# Substitutions in a minibinder against NADH dehydrogenase 1 alpha subcomplex subunit 2

The target was NADH dehydrogenase [ubiquinone] 1 alpha subcomplex subunit 2, from Protostomia.

Target sequence: MSVRLAGTALREIRIHVCQKSPASAGVRAFIENDYVGIKKANPQFPILIREASGIVPRVFARYEHGVERVATLEDLSRENVKSTITQLASQK

Starting binder sequence: GSEENLPRLEIQKIYEDKGLIPVGLIFKSKKAKFTIEFELTPEEFKTEFEKKVLRYYEIFANN

Backbone model:
């Protein structure tokens, strides 16, 4: 099921991922299997991916009025990565 | 033509600074724009960059 991002208070998502660490394995699986479907369902919504060696996997959510929230994605499963992003999209 | 329906790759120029090279890619299709940035050492840029581009092109272009 796609995540709805447009029409919420959420303005931008940034995702950090390491290309090889075990801590980012769930984020890598999310990008490979879920991210494209989410972008197709929200084609105008900015989702920025940053890949770097040794980076700690995190998601940054920017909302209206300059609010920003950060969540760790360290060691999360693919499904829990998707759930974390869904929770952020439901917040203000 | 038909190539206008395929994702296009745009590579943004990156400076070497402090031993790291940030390289931005934008894959554009008619329905979506996929943005990814790599942060690479000079050795990774020489040896890994093309593989990374192909990997993400396959992920984004096949959908």
């Amino acid at each position: 099921m796609s995540v709805r991002l447009a029409g919420t208070a959420l303005r931008e998502i940034r995702i950090h991922v390491c290309q090889k660490s075990p801590a980012s394995a769930g984020v890598r699986a999310f990008i490979e299997n879920d991210y494209v479907g989410i972008k197709k369902a929200n084609p105008q919504f900015p989702i920025l991916i940053r890949e770097a060696s040794g980076i700690v996997p995190r998601v940054f959510a920017r909302y209206e009025h300059g609010v920003e929230r950060v969540a760790t994605l360290e060691d999360l499963s693919r499904e829990n990565v998707k759930s974390t992003i869904t929770q952020l999209a439901s917040q203000k | 033509g038909s190539e206008e329906n395929l994702p296009r790759l745009e590579i943004q120029k990156i400076y070497e600074d402090k031993g790291l090279i940030p390289v931005g890619l934008i894959f554009k299709s008619k329905k979506a724009k996929f943005t990814i940035e790599f942060e690479l050492t000079p050795e990774e840029f020489k040896t890994e960059f093309e593989k990374k581009v192909l990997r993400y092109y396959e992920i984004f272009a096949n959908n």

All structures and outcomes here were predicted by a model, and none was tested experimentally.

## Mutant 1: Lys31Pro/Phe34Glu

Lys31Pro/Phe34Glu was less likely to bind than the starting sequence, by the model. The binder's Phe34, on strand 3, had rested against the target's helical Tyr35, Val36 and Lys39, while loop residue Lys31 only grazed target Pro43. The mutant could not be placed reliably. A carboxylate probably suited that largely nonpolar patch poorly, although the proline may have contributed.

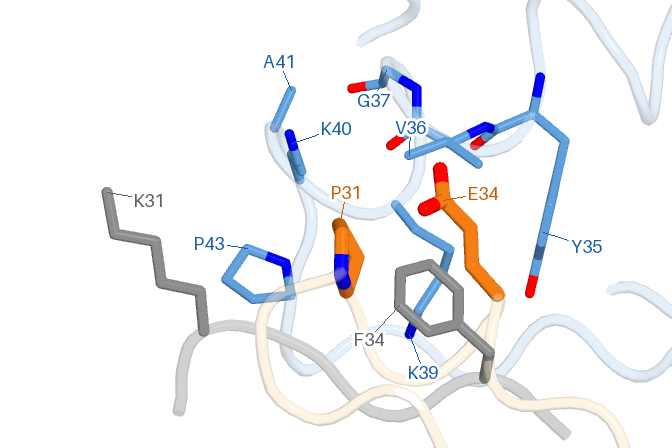
Lys31Pro/Phe34Glu laid onto the starting pose, with old side chains gray, new ones orange and target residues, including Tyr35, Val36, Lys39 and Pro43, blue. These views use one predicted model apiece and draw its polar contacts as dashes; the description keeps to bonds found in a majority of the models.

## Mutant 2: Thr35Tyr

Thr35Tyr left the predicted likelihood of binding about the same. Either residue on strand 3 lay against target Leu48 and made a backbone hydrogen bond with target Ile49, so the ring apparently added little. The starting binder remained the parent sequence.

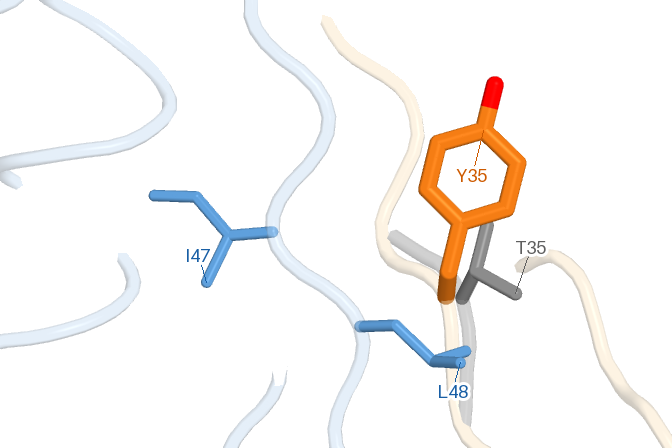
Thr35Tyr beside target Ile47 and Leu48.

## Mutant 3: Ser29Tyr

The model found Ser29Tyr about as likely to bind as the parent sequence. Neither side chain, on strand 2, held a steady target contact. Elsewhere, binder Ala32 settled against target Pro43 and binder Lys30 approached the like-charged target Lys40, changes that may have offset each other.

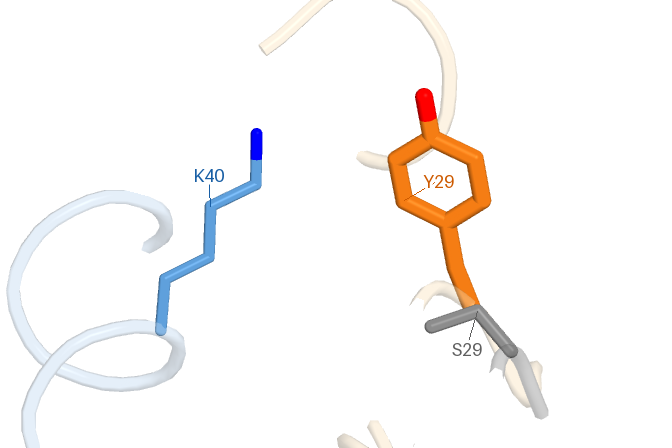
Ser29Tyr with target Lys40.

## Mutant 4: Lys33Ile/Tyr56Leu

With Lys33Ile/Tyr56Leu, binding became less likely in the model. Tyr56, on the binder's helix, had leaned on target Glu51 and hydrogen-bonded to it, whereas Lys33 on strand 3 only brushed target Lys39. No dependable pose emerged for the mutant. Leucine's lack of a hydroxyl was a plausible cause, but neither substitution was tried alone.

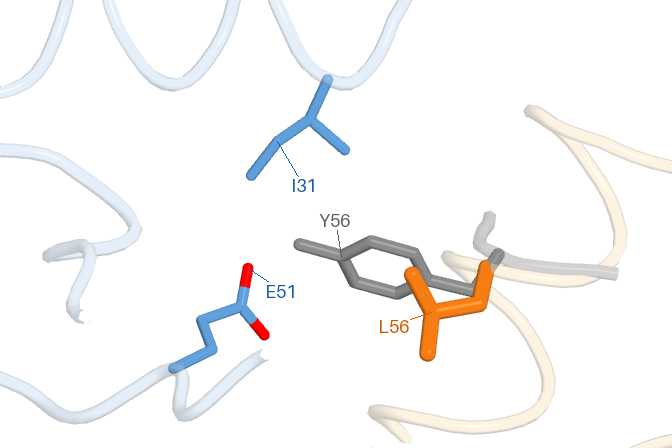
Tyr56Leu with target Ile31 and Glu51.

## Mutant 5: Phe38Ile

Phe38Ile made no appreciable difference to the modelled chance of binding. The ring on strand 3 had packed against target Glu51, which isoleucine scarcely reached. That packing therefore seemed dispensable in this background, and the parent sequence stayed unchanged.

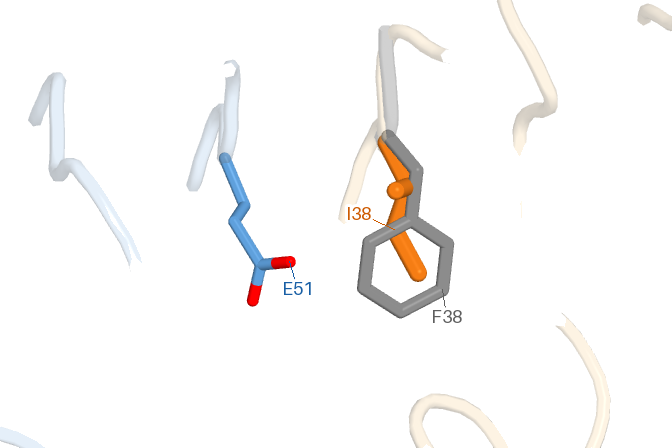
Phe38Ile next to target Glu51.

## Mutant 6: Thr35Pro/Glu39Phe

Thr35Pro/Glu39Phe was far more likely to bind, by the model, and became the parent sequence. Both strand 3 positions kept their backbone hydrogen bonds, Pro35 with target Ile49 and Phe39 with target Glu51. Pro35 gave up threonine's contact with target Leu48, and Phe39 packed against target Arg50 where glutamate had formed a salt bridge. Binder Phe60 also reached target Ile31, while binder Arg55 lost its salt bridge to target Glu51.

Proline may have stiffened the strand in a shape fit for pairing, and the ring may have covered the arginine's long side chain well. Their separate contributions remained unknown.

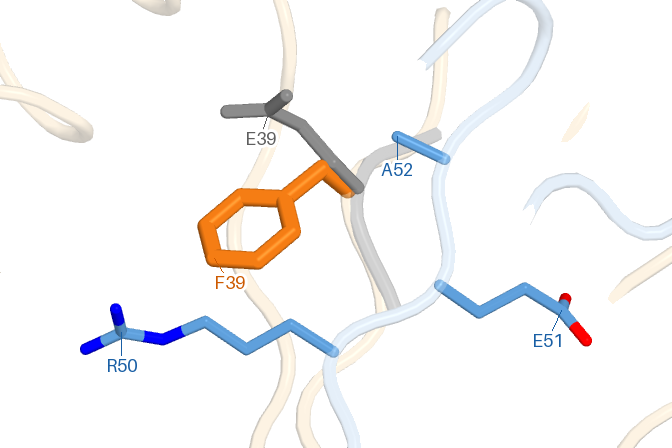
Glu39Phe with target Arg50, Glu51 and Ala52.

## Mutant 7: Glu4Gln/Phe38Val

Against the new parent sequence, Glu4Gln/Phe38Val lowered the predicted likelihood of binding. Loop residue Glu4 had no steady target partner, and Gln4 merely skimmed target Gly66. Val38 lost most of the packing against target Glu51. Isoleucine had done likewise without penalty in the earlier background, so the contacts did not fully explain the result.

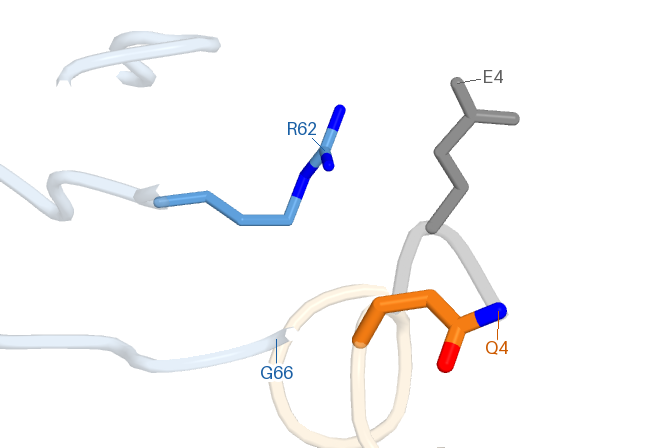
Glu4Gln with target Arg62 and Gly66, the old binder laid onto the new pose.

## Mutant 8: Phe38Arg/Asn63Asp

The model rated Phe38Arg/Asn63Asp far less likely to bind. In the parent sequence, Phe38 lay against target Glu51 and the terminal Asn63 made a backbone hydrogen bond to target Lys40. The mutant had no trustworthy pose. Although both new charges looked complementary to those partners, replacing a hydrophobic strand residue with arginine may have disturbed the binder's own packing.

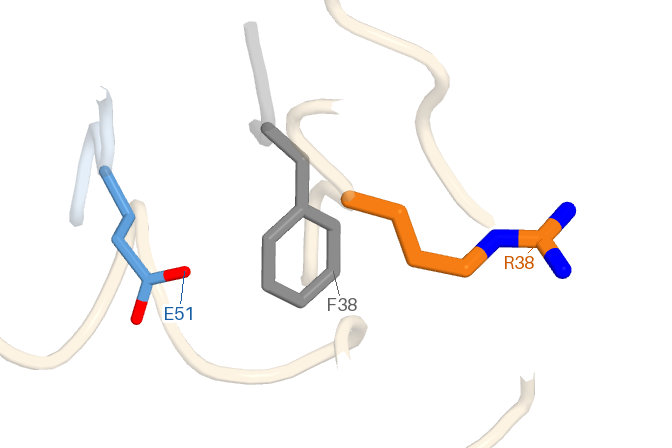
Phe38Arg laid onto the pose of the parent sequence, beside target Glu51.

## Mutant 9: Phe60Ile

Binding was predicted to be about equally likely with Phe60Ile, which was not kept. Phe60 on the binder's helix had touched target Ile31, Tyr35 and Val36, while isoleucine only grazed Val36. Binder Ala32 shifted from target Lys40 to Pro43, and binder Tyr56 and Ile59 gained packing against target Ile49 and Ile31, respectively, perhaps compensating for the missing ring.

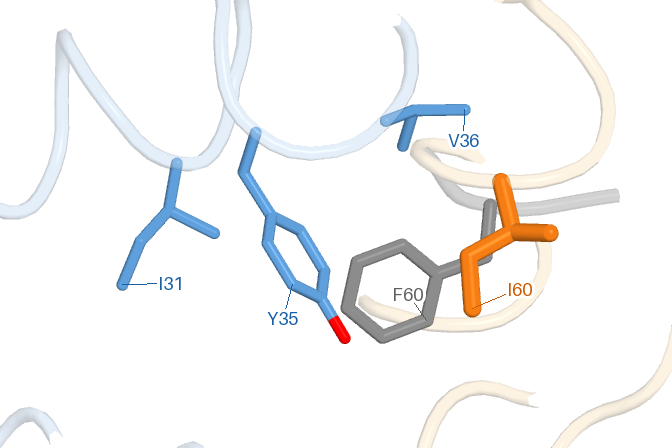
Phe60Ile with target Ile31, Tyr35 and Val36.

## Mutant 10: Phe39Tyr/Phe60Asn

Phe39Tyr/Phe60Asn made binding far less likely, by the model. Phe39 had covered target Arg50, and Phe60 had met target Ile31, Tyr35 and Val36. The mutant's position was too uncertain to read contacts from. A polar asparagine facing that hydrophobic patch seemed the likelier cause, though the added hydroxyl at binder position 39 could not be excluded.

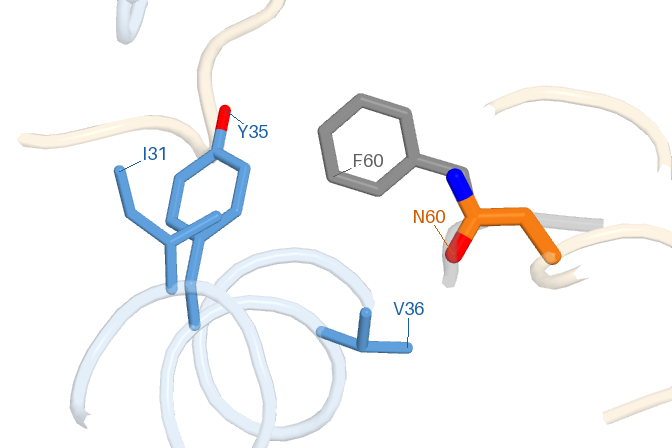
Phe60Asn laid onto the pose of the parent sequence, with target Ile31, Tyr35 and Val36.

## Mutant 11: Ser29Leu

Ser29Leu hardly moved the predicted chance of binding, and the parent sequence stood. Serine had brushed target Lys40, whereas leucine found no steady partner. Binder Lys33 gained a backbone hydrogen bond to target Lys39, and binder Pro35 met target Leu48. Possibly balancing this, binder Ala32 lost its packing against target Lys39 and Lys40, as did binder Phe60 against target Ile31.

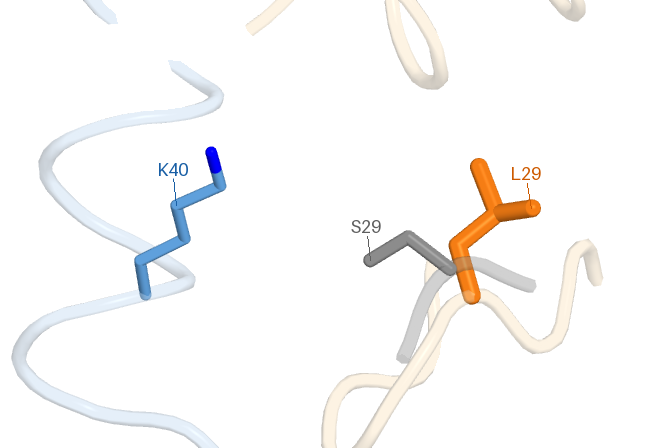
Ser29Leu with target Lys40.

## Mutant 12: Pro22Ile/Ser29Leu

Pro22Ile/Ser29Leu was more likely to bind, by the model, and both substitutions were carried forward. On strand 2, position 22 had no steady target contact before or after, and position 29 only skimmed target Lys40. Other contacts shifted as with Ser29Leu alone, and binder Arg55 also came near the like-charged target Arg28.

Since Ser29Leu alone had been neutral, the gain pointed to Ile22, by itself or together with Leu29. The contacts did not explain it, but replacing proline with a strand-favoring residue may have steadied the binder's sheet.

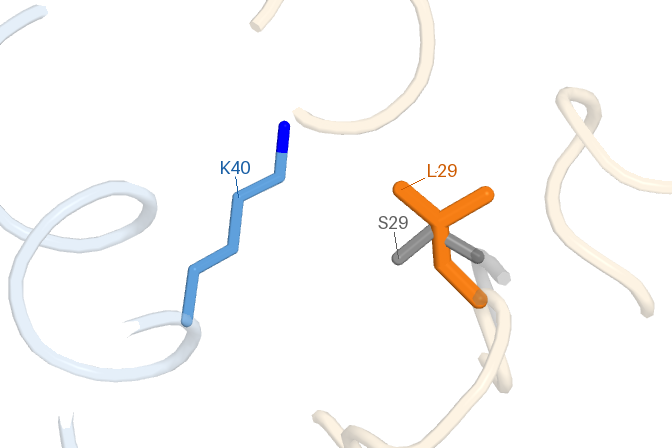
Ser29Leu in the double mutant, with target Lys40.

## Mutant 13: Lys33Thr/Phe39Leu

Lys33Thr/Phe39Leu came out about as likely to bind in the model and was not adopted. Thr33 preserved the backbone hydrogen bond to target Lys39. Leu39, like phenylalanine, lay against target Arg50 and Ala52 and paired with the backbone of Glu51, suggesting that an aromatic ring was not essential. Binder Glu37 lost its packing against target Leu48, and binder Arg55 moved away from target Arg28.

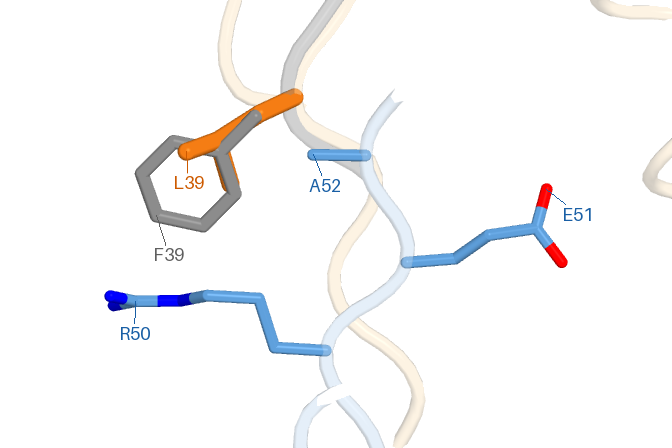
Phe39Leu with target Arg50, Glu51 and Ala52.

## Mutant 14: Lys52Ile/Asn63Gln

The modelled likelihood of binding fell with Lys52Ile/Asn63Gln. Lys52 on the binder's helix had formed a salt bridge with target Glu51, but isoleucine made only glancing contact with target Gln19 and Glu51. Gln63 still touched target Val36 and added hydrogen bonds involving target Glu32 and Lys40. The lost charge pair probably outweighed those additions, although the substitutions were not separated.

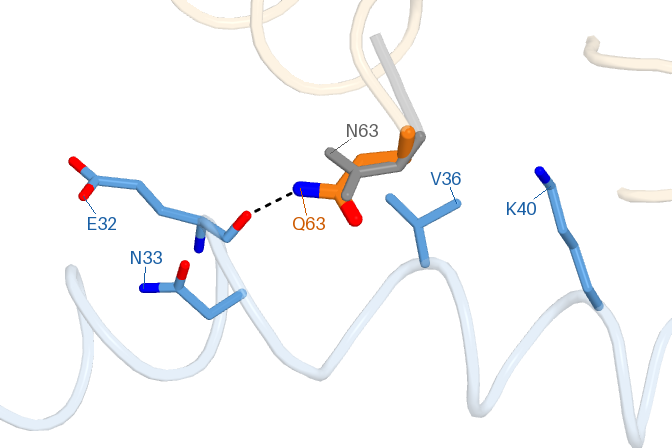
Asn63Gln with target Glu32, Asn33, Val36 and Lys40.

## Mutant 15: Ala32Leu/Phe38Arg

Ala32Leu/Phe38Arg was far less likely to bind, according to the model. On strand 3, Ala32 had grazed target Lys39 and Pro43, and leucine packed against Lys40 and Pro43. Arg38 kept the contact with target Glu51 and added a salt bridge, but binder Lys52 lost its own bridge to that residue and met target Gln19. Binder Ile59 also left target Ile31.

Arginine may have competed with Lys52 or unsettled the fold. Both mutants containing Arg38 fared poorly, though each carried another substitution.

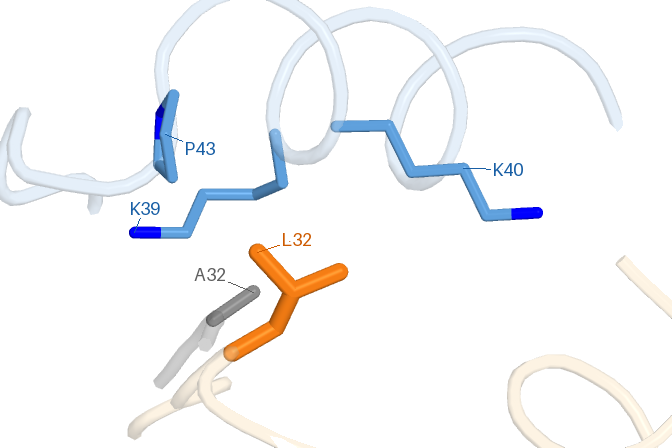
Ala32Leu with target Lys39, Lys40 and Pro43.

## Mutant 16: Phe60Ile

In the parent sequence now carrying Ile22 and Leu29, Phe60Ile made binding more likely, by the model, and was kept. Phe60 had rested on target Tyr35 and Val36, and isoleucine again scarcely reached Val36. Binder Asn63 gained a hydrogen bond to the backbone of target Glu32, and binder Arg55 drew away from target Arg28. That repulsion had arisen only after Phe60Ile was first tried, so its relief might explain the different outcome.

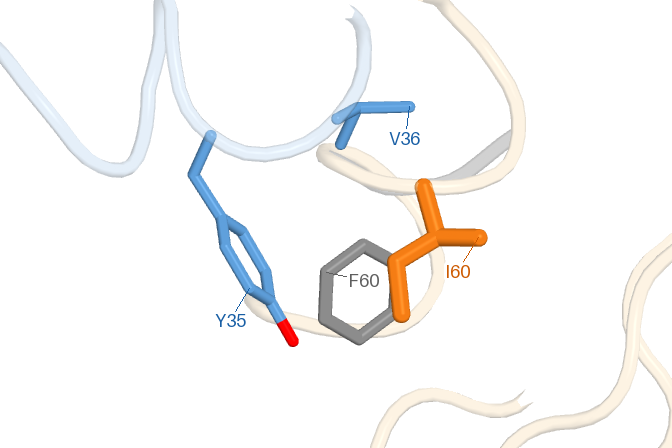
Phe60Ile with target Tyr35 and Val36.

## Pro22Ile/Ser29Leu/Thr35Pro/Glu39Phe/Phe60Ile

The best design combined these substitutions. By the model, it was far more likely to bind than the starting sequence, and its interface was predicted with confidence.

Final binder sequence: GSEENLPRLEIQKIYEDKGLIIVGLIFKLKKAKFPIEFFLTPEEFKTEFEKKVLRYYEIIANN

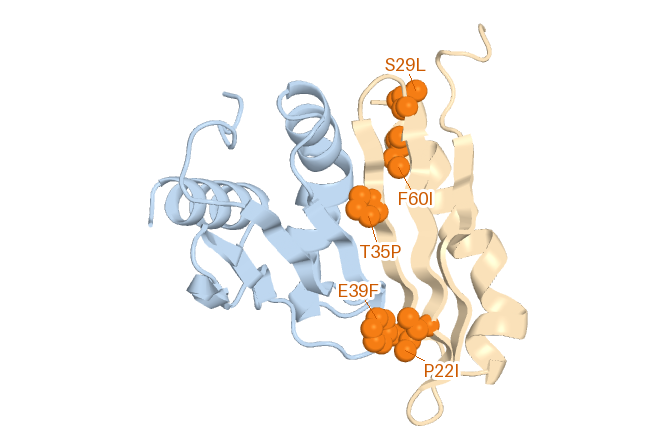
The final complex, with the target pale blue, the binder pale orange and side chains that differ from the start as orange spheres.

The predictions favored a binder whose strand 3 paired with the backbone of target Ile49 and Glu51 through positions 35, 37 and 39. Proline at 35 together with a hydrophobic residue at 39, phenylalanine or leucine, suited this arrangement, with binder Glu37 supplying a salt bridge to target Arg50. Nonpolar packing came from binder Phe34 against target Tyr35 and Val36, and binder Ile36 against target Ile49.

On the binder's helix, the favored design kept Lys52 and Tyr56 on target Glu51, Arg55 paired with target Glu32, and Ile59 against target Ile31. Position 60 fared well when hydrophobic, with isoleucine matching or beating phenylalanine according to background. Ile22 with Leu29 helped despite little target contact.

The predictions argued against charge at binder positions 34 and 38, a polar residue at 60, and removal of Lys52 or Tyr56, although each of these warnings came from double mutants.